Student: What surface does the binder cover on this target, an SMI1/KNR4 family protein from Pasteurellaceae?

Target: MKQFVEEMIQLGAIIKPAKEDEIVQVENTLGFSFSSEYKDYLLHFGVISYDAVEVYGLGVPESSYLNILNFIASRKEEGISLPLNSIPLSEIGDGQYYLYNNESKKILIWSSATETILEEKQISLEAFLKALFS

Starting nanobody: QVQLVESGGGLVQAGGSLRLSCVVSGSIPDIDIMGWYRQAPGKQRELVAAIRASGDTLYVDSVKGRFTISKDNAKKTVYLQMNSLKPEDTADYFCNLAAMDYGPIEVWGQGTQVTVSS

Structure prediction before any mutation:
Amino acid sequence: MKQFVEEMIQLGAIIKPAKEDEIVQVENTLGFSFSSEYKDYLLHFGVISYDAVEVYGLGVPESSYLNILNFIASRKEEGISLPLNSIPLSEIGDGQYYLYNNESKKILIWSSATETILEEKQISLEAFLKALFS
Amino acid sequence: QVQLVESGGGLVQAGGSLRLSCVVSGSIPDIDIMGWYRQAPGKQRELVAAIRASGDTLYVDSVKGRFTISKDNAKKTVYLQMNSLKPEDTADYFCNLAAMDYGPIEVWGQGTQVTVSS
């Protein structure tokens, strides 16, 4: 992911890499360890903003709308739970989101309105992010 | 409010050197990254060099070994030392900063012209 981060910065992307200790604290709060590929994303990007597309993560304050803990807590306050072991990635629109499932390591398209998984993609996180910003 | 003021541009002979300065003034959030971009006539603006709050640096390949970005936190200033200048380095040079805590914030300077004559 190191070369991909450099390419995105050169294009004008805004990122904020997360620190290892923050990642560990969030794993403890969520009750599971992140996959190595999701941890790699957090350490190299943290969060991404480019060309009106935003990718959630860590490295920003917990009160930030870009913070995954904020996303999960906000949905829970509305009575909505994400699929088990899922981590929010990006908003598609109309209540739909890309999620990363930390257990299956798949990308999901999920509807918050129906609380259903609409699609599963077997694609690496890096390949997904490259496609999202192409 | 945050303002960026560049200085140090000008006309220089090929092989010469210039040092650009960018002073940050005003009320500043936690800055994540500062950098220098350039735009030559008829070309798109490109990143030249960036420096993170950590001190980590990034350079575009065409300037590696010739340009050095640095910062002085006490003076709120970012520098670009440009050595071994070439005519293709001729451009408007812009200072930029970015912060991300509550969504993207980006601030640009007005630019300073660098002209490298052959």

Tutor: It covers the end of a helix bearing the target's Glu6, Ile9 and Gln10, the following loop with Ile14 and Lys16, a strand around Ser49, and a loop around Pro61. Numbering is sequential along each chain, not by an antibody scheme. All structures and outcomes here come from comparing predicted complexes, not from measurement.

Student: What does D101E do in the binder's CDR3?

Tutor: The modelled interaction gets weaker. Asp101 forms a salt bridge with the target's Lys16, rests against Pro61 and makes a backbone hydrogen bond to Ser64. Glutamate keeps the charge, so its extra length may be the problem, but its pose is uncertain.

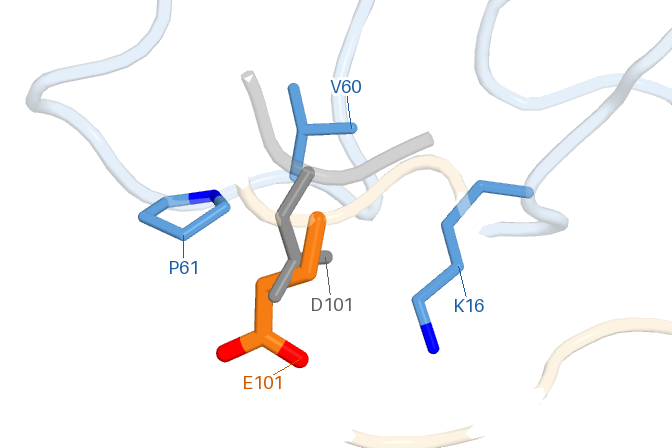
D101E beside Lys16, Val60 and Pro61, with the old side chain gray, the new one orange and target residues blue. Here and below, any dashes link polar atoms that lie close in one sampled model; the discussion ignores those that don't recur across predictions.

Student: And G103T, in the same loop?

Tutor: It is computed to be unfavorable. Gly103 only grazes the target's Tyr65 and Leu66. Threonine may restrict the loop's backbone, though this variant cannot be placed reliably.

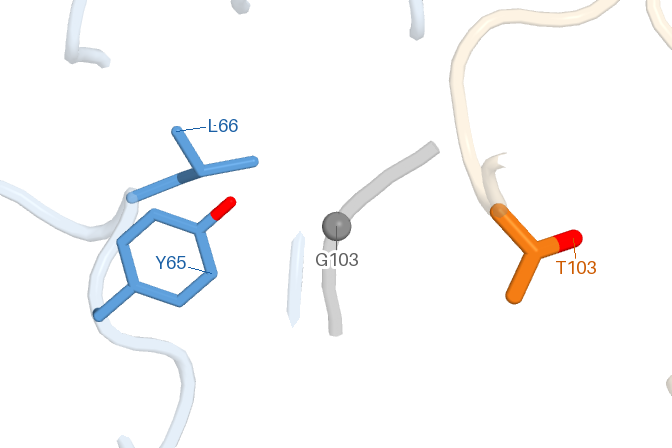
G103T laid onto the baseline pose, near the target's Tyr65 and Leu66.

Student: What about D101A?

Tutor: The modelled interface deteriorates. Alanine has no polar group to offer the target's Lys16, a plausible cause, although no dependable pose emerges.

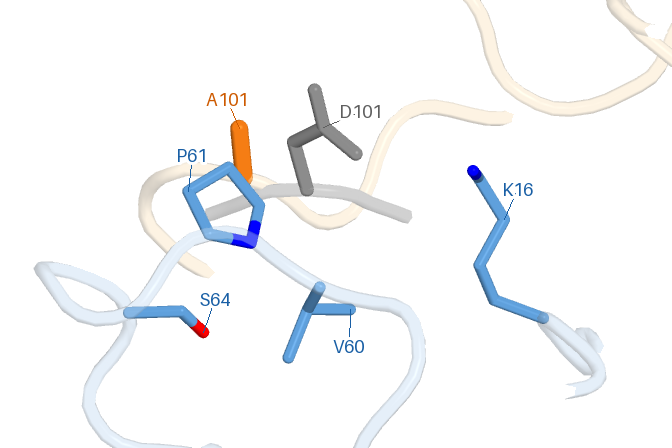
D101A with the target's Lys16, Pro61 and Ser64.

Student: How does D32H fare in CDR1?

Tutor: It is inferior by the score. Asp32 also forms a salt bridge with the target's Lys16. A mostly neutral histidine would probably lose that attraction, but its contacts are unresolved.

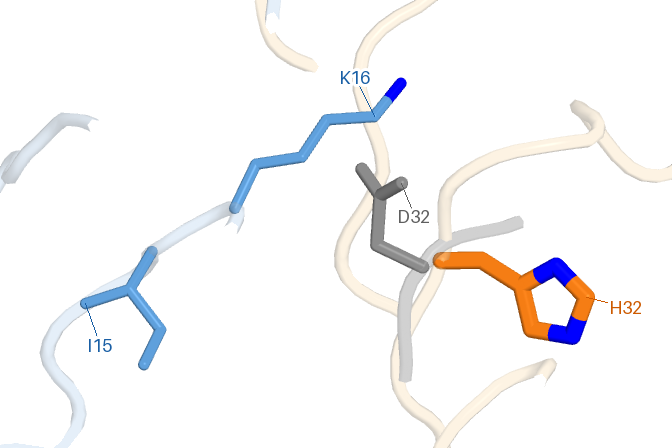
D32H overlaid on the baseline pose, beside the target's Ile15 and Lys16.

Student: And L58M+I105L+E106N?

Tutor: Together they weaken the modelled interaction. In the baseline, CDR2's Leu58 lies against the target's Glu6 and Ile9. In CDR3, Ile105 brushes target Ile14, while Glu106 has no steady partner. With an uncertain pose and three substitutions, none can take the blame.

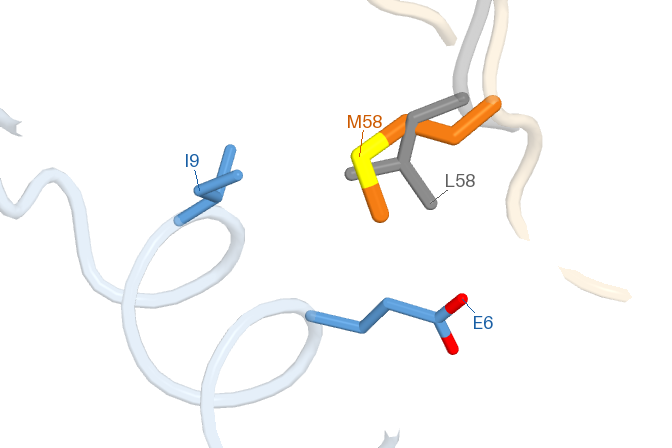
L58M beside the target's Glu6 and Ile9.

Student: What happens with R52M+A99W+M100Y?

Tutor: The combination is computed to be unfavorable. CDR2's Arg52 meets the target's Ile15 and Pro17, and CDR3's Ala99 skims Ile14. The binder's Met100 nestles among target Ile14, Val47, Ile48, Ser49 and Leu66. Two aromatic side chains might crowd that largely hydrophobic patch, but no reliable pose confirms this.

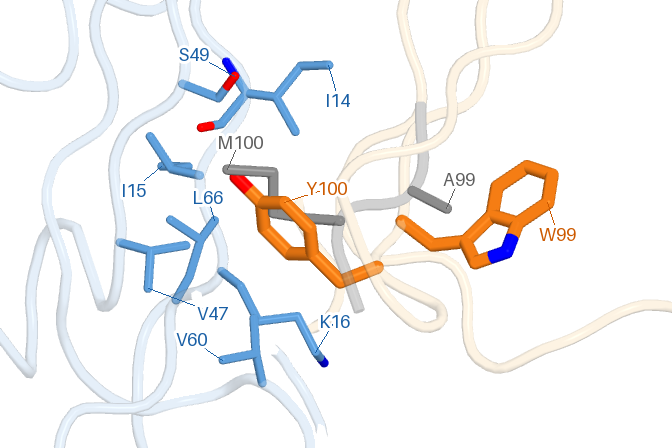
M100Y and A99W near the target's Ile14, Val47, Ser49 and Leu66.

Student: And D101S+P104T+I105Y?

Tutor: The modelled interface deteriorates, and the binder's placement is unclear. The variant gives up a charge facing target Lys16 and a rigid proline against target Ser49, while adding bulk near Ile14. Any of these could matter.

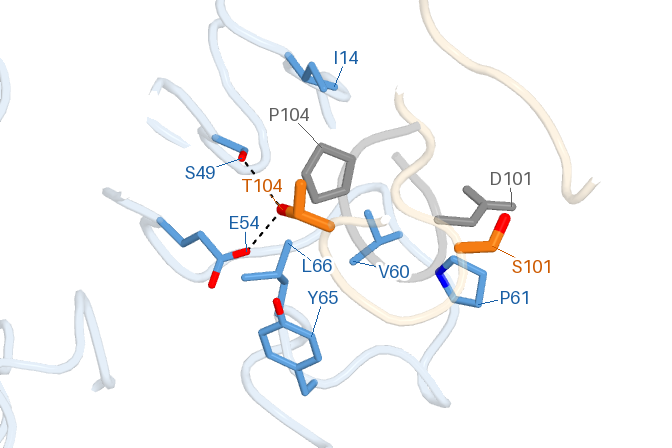
P104T and D101S with the target's Ser49, Glu54 and Pro61.

Student: What does Y102L do?

Tutor: By the score, it is inferior. CDR3's Tyr102 lies along the target's Pro61, Ser63 and Ser64, hydrogen-bonding to Ser63. Leucine lacks both ring and hydroxyl, which may explain the result, though its own position is doubtful.

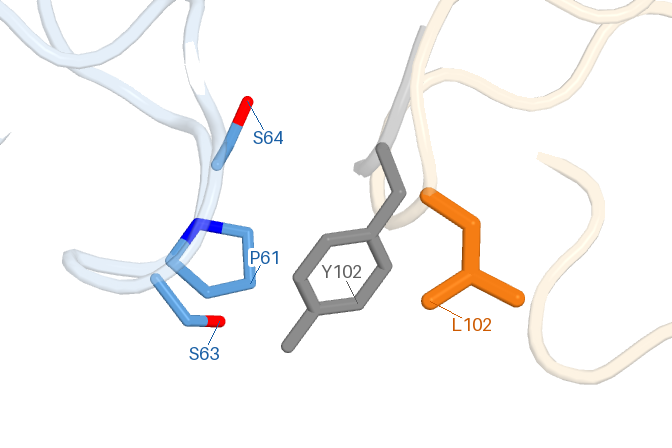
Y102L beside the target's Pro61, Ser63 and Ser64.

Student: How about L58Q+D101N+P104S?

Tutor: The modelled interaction weakens. A hydrophobic contact with the target's helix turns polar, a charge facing its Lys16 disappears, and the proline on its Ser49 goes. No trustworthy pose helps separate these effects.

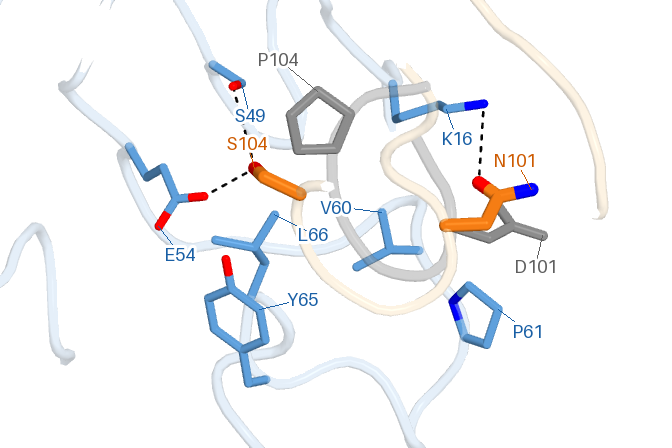
D101N and P104S near the target's Lys16, Ser49 and Pro61.

Student: And D101Q+Y102D+G103L?

Tutor: That is computed to be unfavorable, so the starting design remains the baseline. Replacing three consecutive residues facing the target's Pro61 loop may reshape CDR3, but the new arrangement is unresolved.

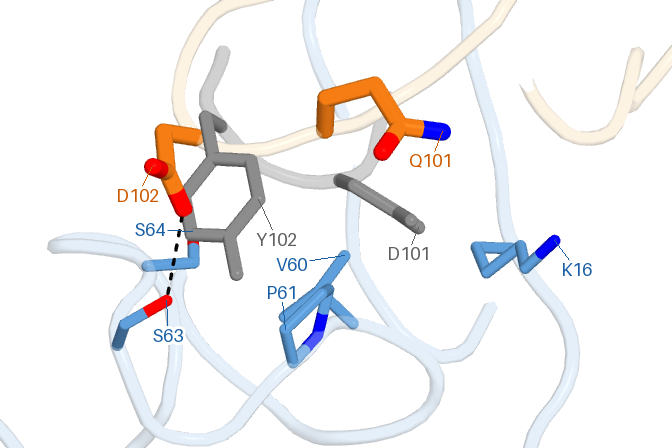
Y102D and D101Q with the target's Lys16, Pro61 and Ser63.

Student: What about A98R?

Tutor: The modelled interface improves, and this becomes the baseline. CDR3's Ala98 simply touches the target's Ile14. Arginine keeps that contact, adds Gly12, and hydrogen-bonds to the backbone of Ile9, Gly12 and Ala13. Carbonyls exposed at a helix end plausibly suit its long, positive side chain. The gain comes despite lost packing against target Glu6, Ile15 and Ile48.

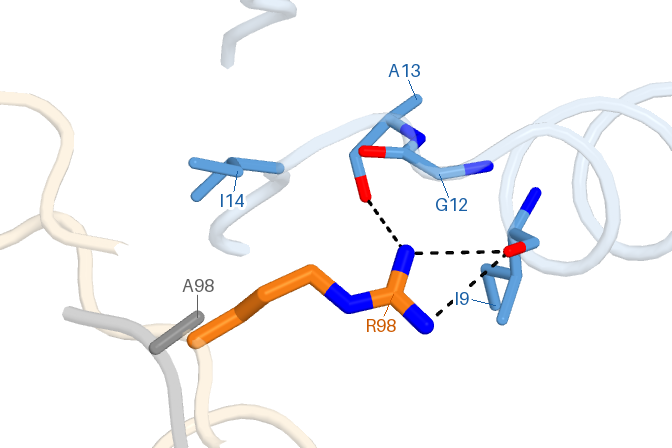
A98R with the target's Ile9, Gly12, Ala13 and Ile14.

Student: How does E106S fare?

Tutor: It is superior by the score and is kept. Glu106 now grazes the target's Gly12 and Ile14, and serine grazes only Ile14. Elsewhere, the binder's framework Tyr37 gains hydrogen bonds to the backbone of target Ile9 and Gln10, and its Leu58 regains target Glu6. A smaller, neutral residue may let the binder settle against the helix.

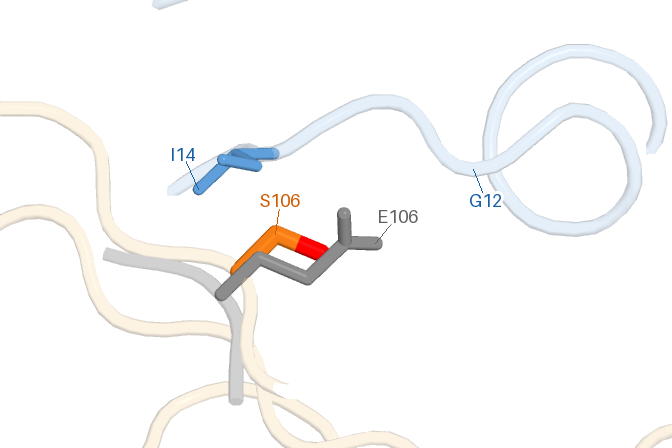
E106S beside the target's Gly12 and Ile14.

Student: And I33F in CDR1?

Tutor: The modelled interaction gets much weaker. In this baseline Ile33 sits against the target's Ile9. Phenylalanine is also hydrophobic, so size or shape is the likelier problem, though the variant has no reliable pose.

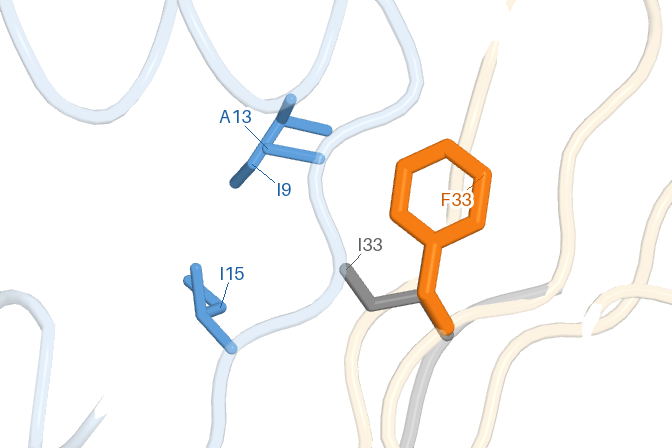
I33F laid onto the baseline pose, near the target's Ile9, Ala13 and Ile15.

Student: What does D101T do?

Tutor: The modelled interface improves greatly, giving a new baseline. Threonine trades the salt bridge with target Lys16 for a hydrogen bond and stays against Pro61, so charge is not essential here. Perhaps a short, branched, polar residue fits where glutamate and alanine do not. Those two appear on a different baseline, however, and serine, asparagine and glutamine only in combinations.

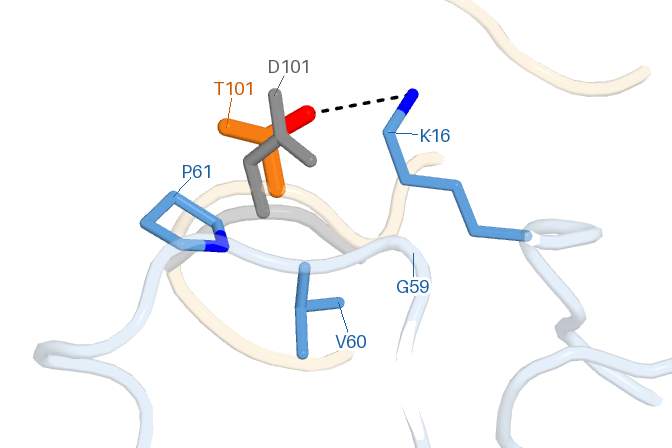
D101T with the target's Lys16, Val60 and Pro61.

Student: And R52Q+R98A+I105S?

Tutor: The set is inferior by the score. Binder position 52 keeps its present contact with target Ile9, and 105 still skims Ile14. Ala98, however, loses arginine's hydrogen bonds to the target backbone, and those from the binder's Tyr37 vanish too. That is a likely cause, though not isolated here.

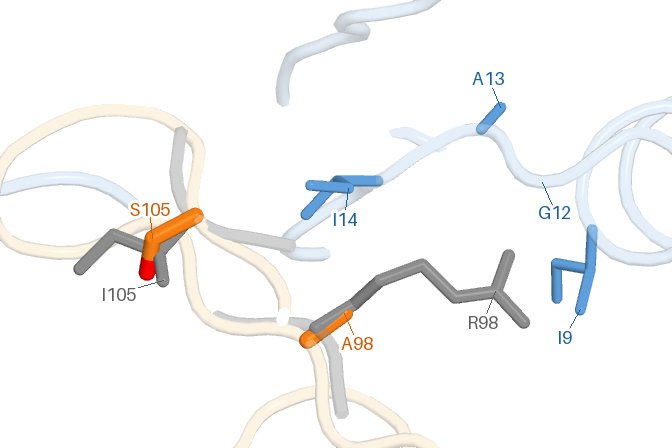
R98A and I105S near the target's Ile9, Gly12, Ala13 and Ile14.

Student: What about R52L+A99S+I105V?

Tutor: The modelled interaction gets stronger, and all three carry forward. As before, binder position 52 touches target Ile9, while 99 and 105 brush Ile14. Leucine may suit its hydrophobic neighbor better, but the contacts neither explain the gain nor single out a substitution.

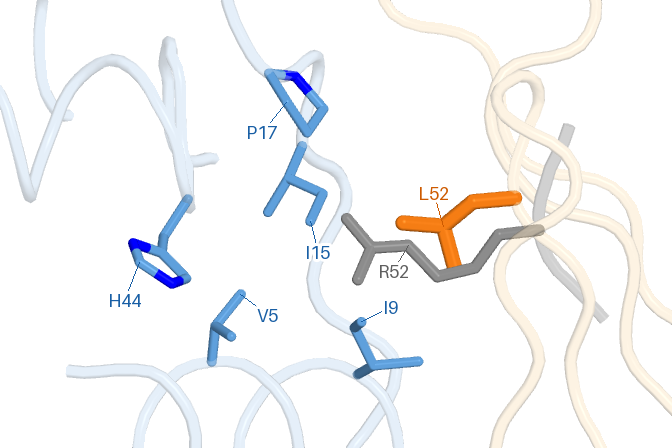
R52L among the target's Val5, Ile9, Ile15 and Pro17.

Student: And R98V?

Tutor: The modelled interface deteriorates sharply, so Arg98 stays. Valine retains contact with target Ile14, but its side chain cannot donate hydrogen bonds. The binder's Tyr37 also loses its bond to target Gln10, and its Leu52 leaves target Ile9. A new contact between binder Pro104 and target Ile14 does not compensate.

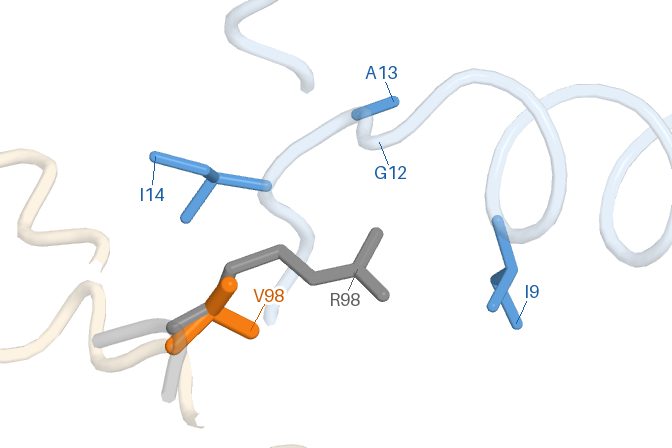
R98V with the target's Ile9, Gly12, Ala13 and Ile14.

Student: Which design is best overall?

Tutor: The one carrying R52L+A98R+A99S+D101T+I105V+E106S, which is far superior to the start by the score and has a confidently predicted interface.

Final design: QVQLVESGGGLVQAGGSLRLSCVVSGSIPDIDIMGWYRQAPGKQRELVAAILASGDTLYVDSVKGRFTISKDNAKKTVYLQMNSLKPEDTADYFCNLRSMTYGPVSVWGQGTQVTVSS

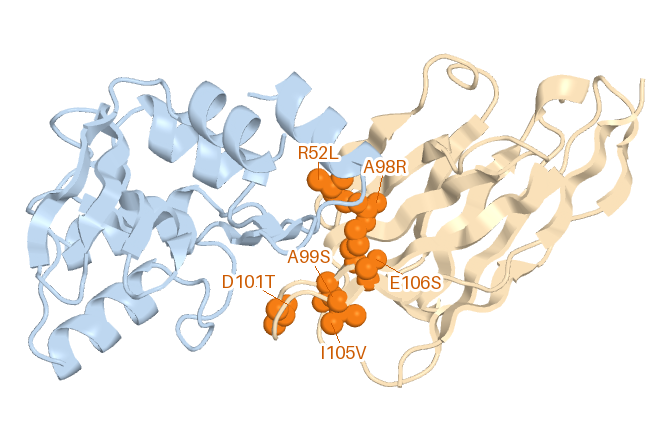
The whole final complex, with the target pale blue, the binder pale orange and side chains differing from the start as orange spheres.

Student: So what does this target want from a binder?

Tutor: The predictions favor hydrogen-bond donors for the backbone at the target's helix end, supplied by the binder's Arg98 and Tyr37, with a small serine at 106. For the target's Lys16, they favor acidic Asp32 together with compact, polar Thr101.

Hydrophobic packing surrounds these bonds. The binder's Ile33, Leu52 and Leu58 cover target Ile9, its Leu47 meets Gln10, its Met100 fills the patch around Ile14, Val47 and Leu66, and its Pro104 rests on Ser49. Most of these are supported by modelled contacts rather than single substitutions.

The predictions argue against short nonpolar residues at binder position 98, phenylalanine at 33, histidine at 32, and glutamate or alanine at 101. They also favor keeping the binder's Tyr102 and Gly103, although neither is a main contact in the final complex.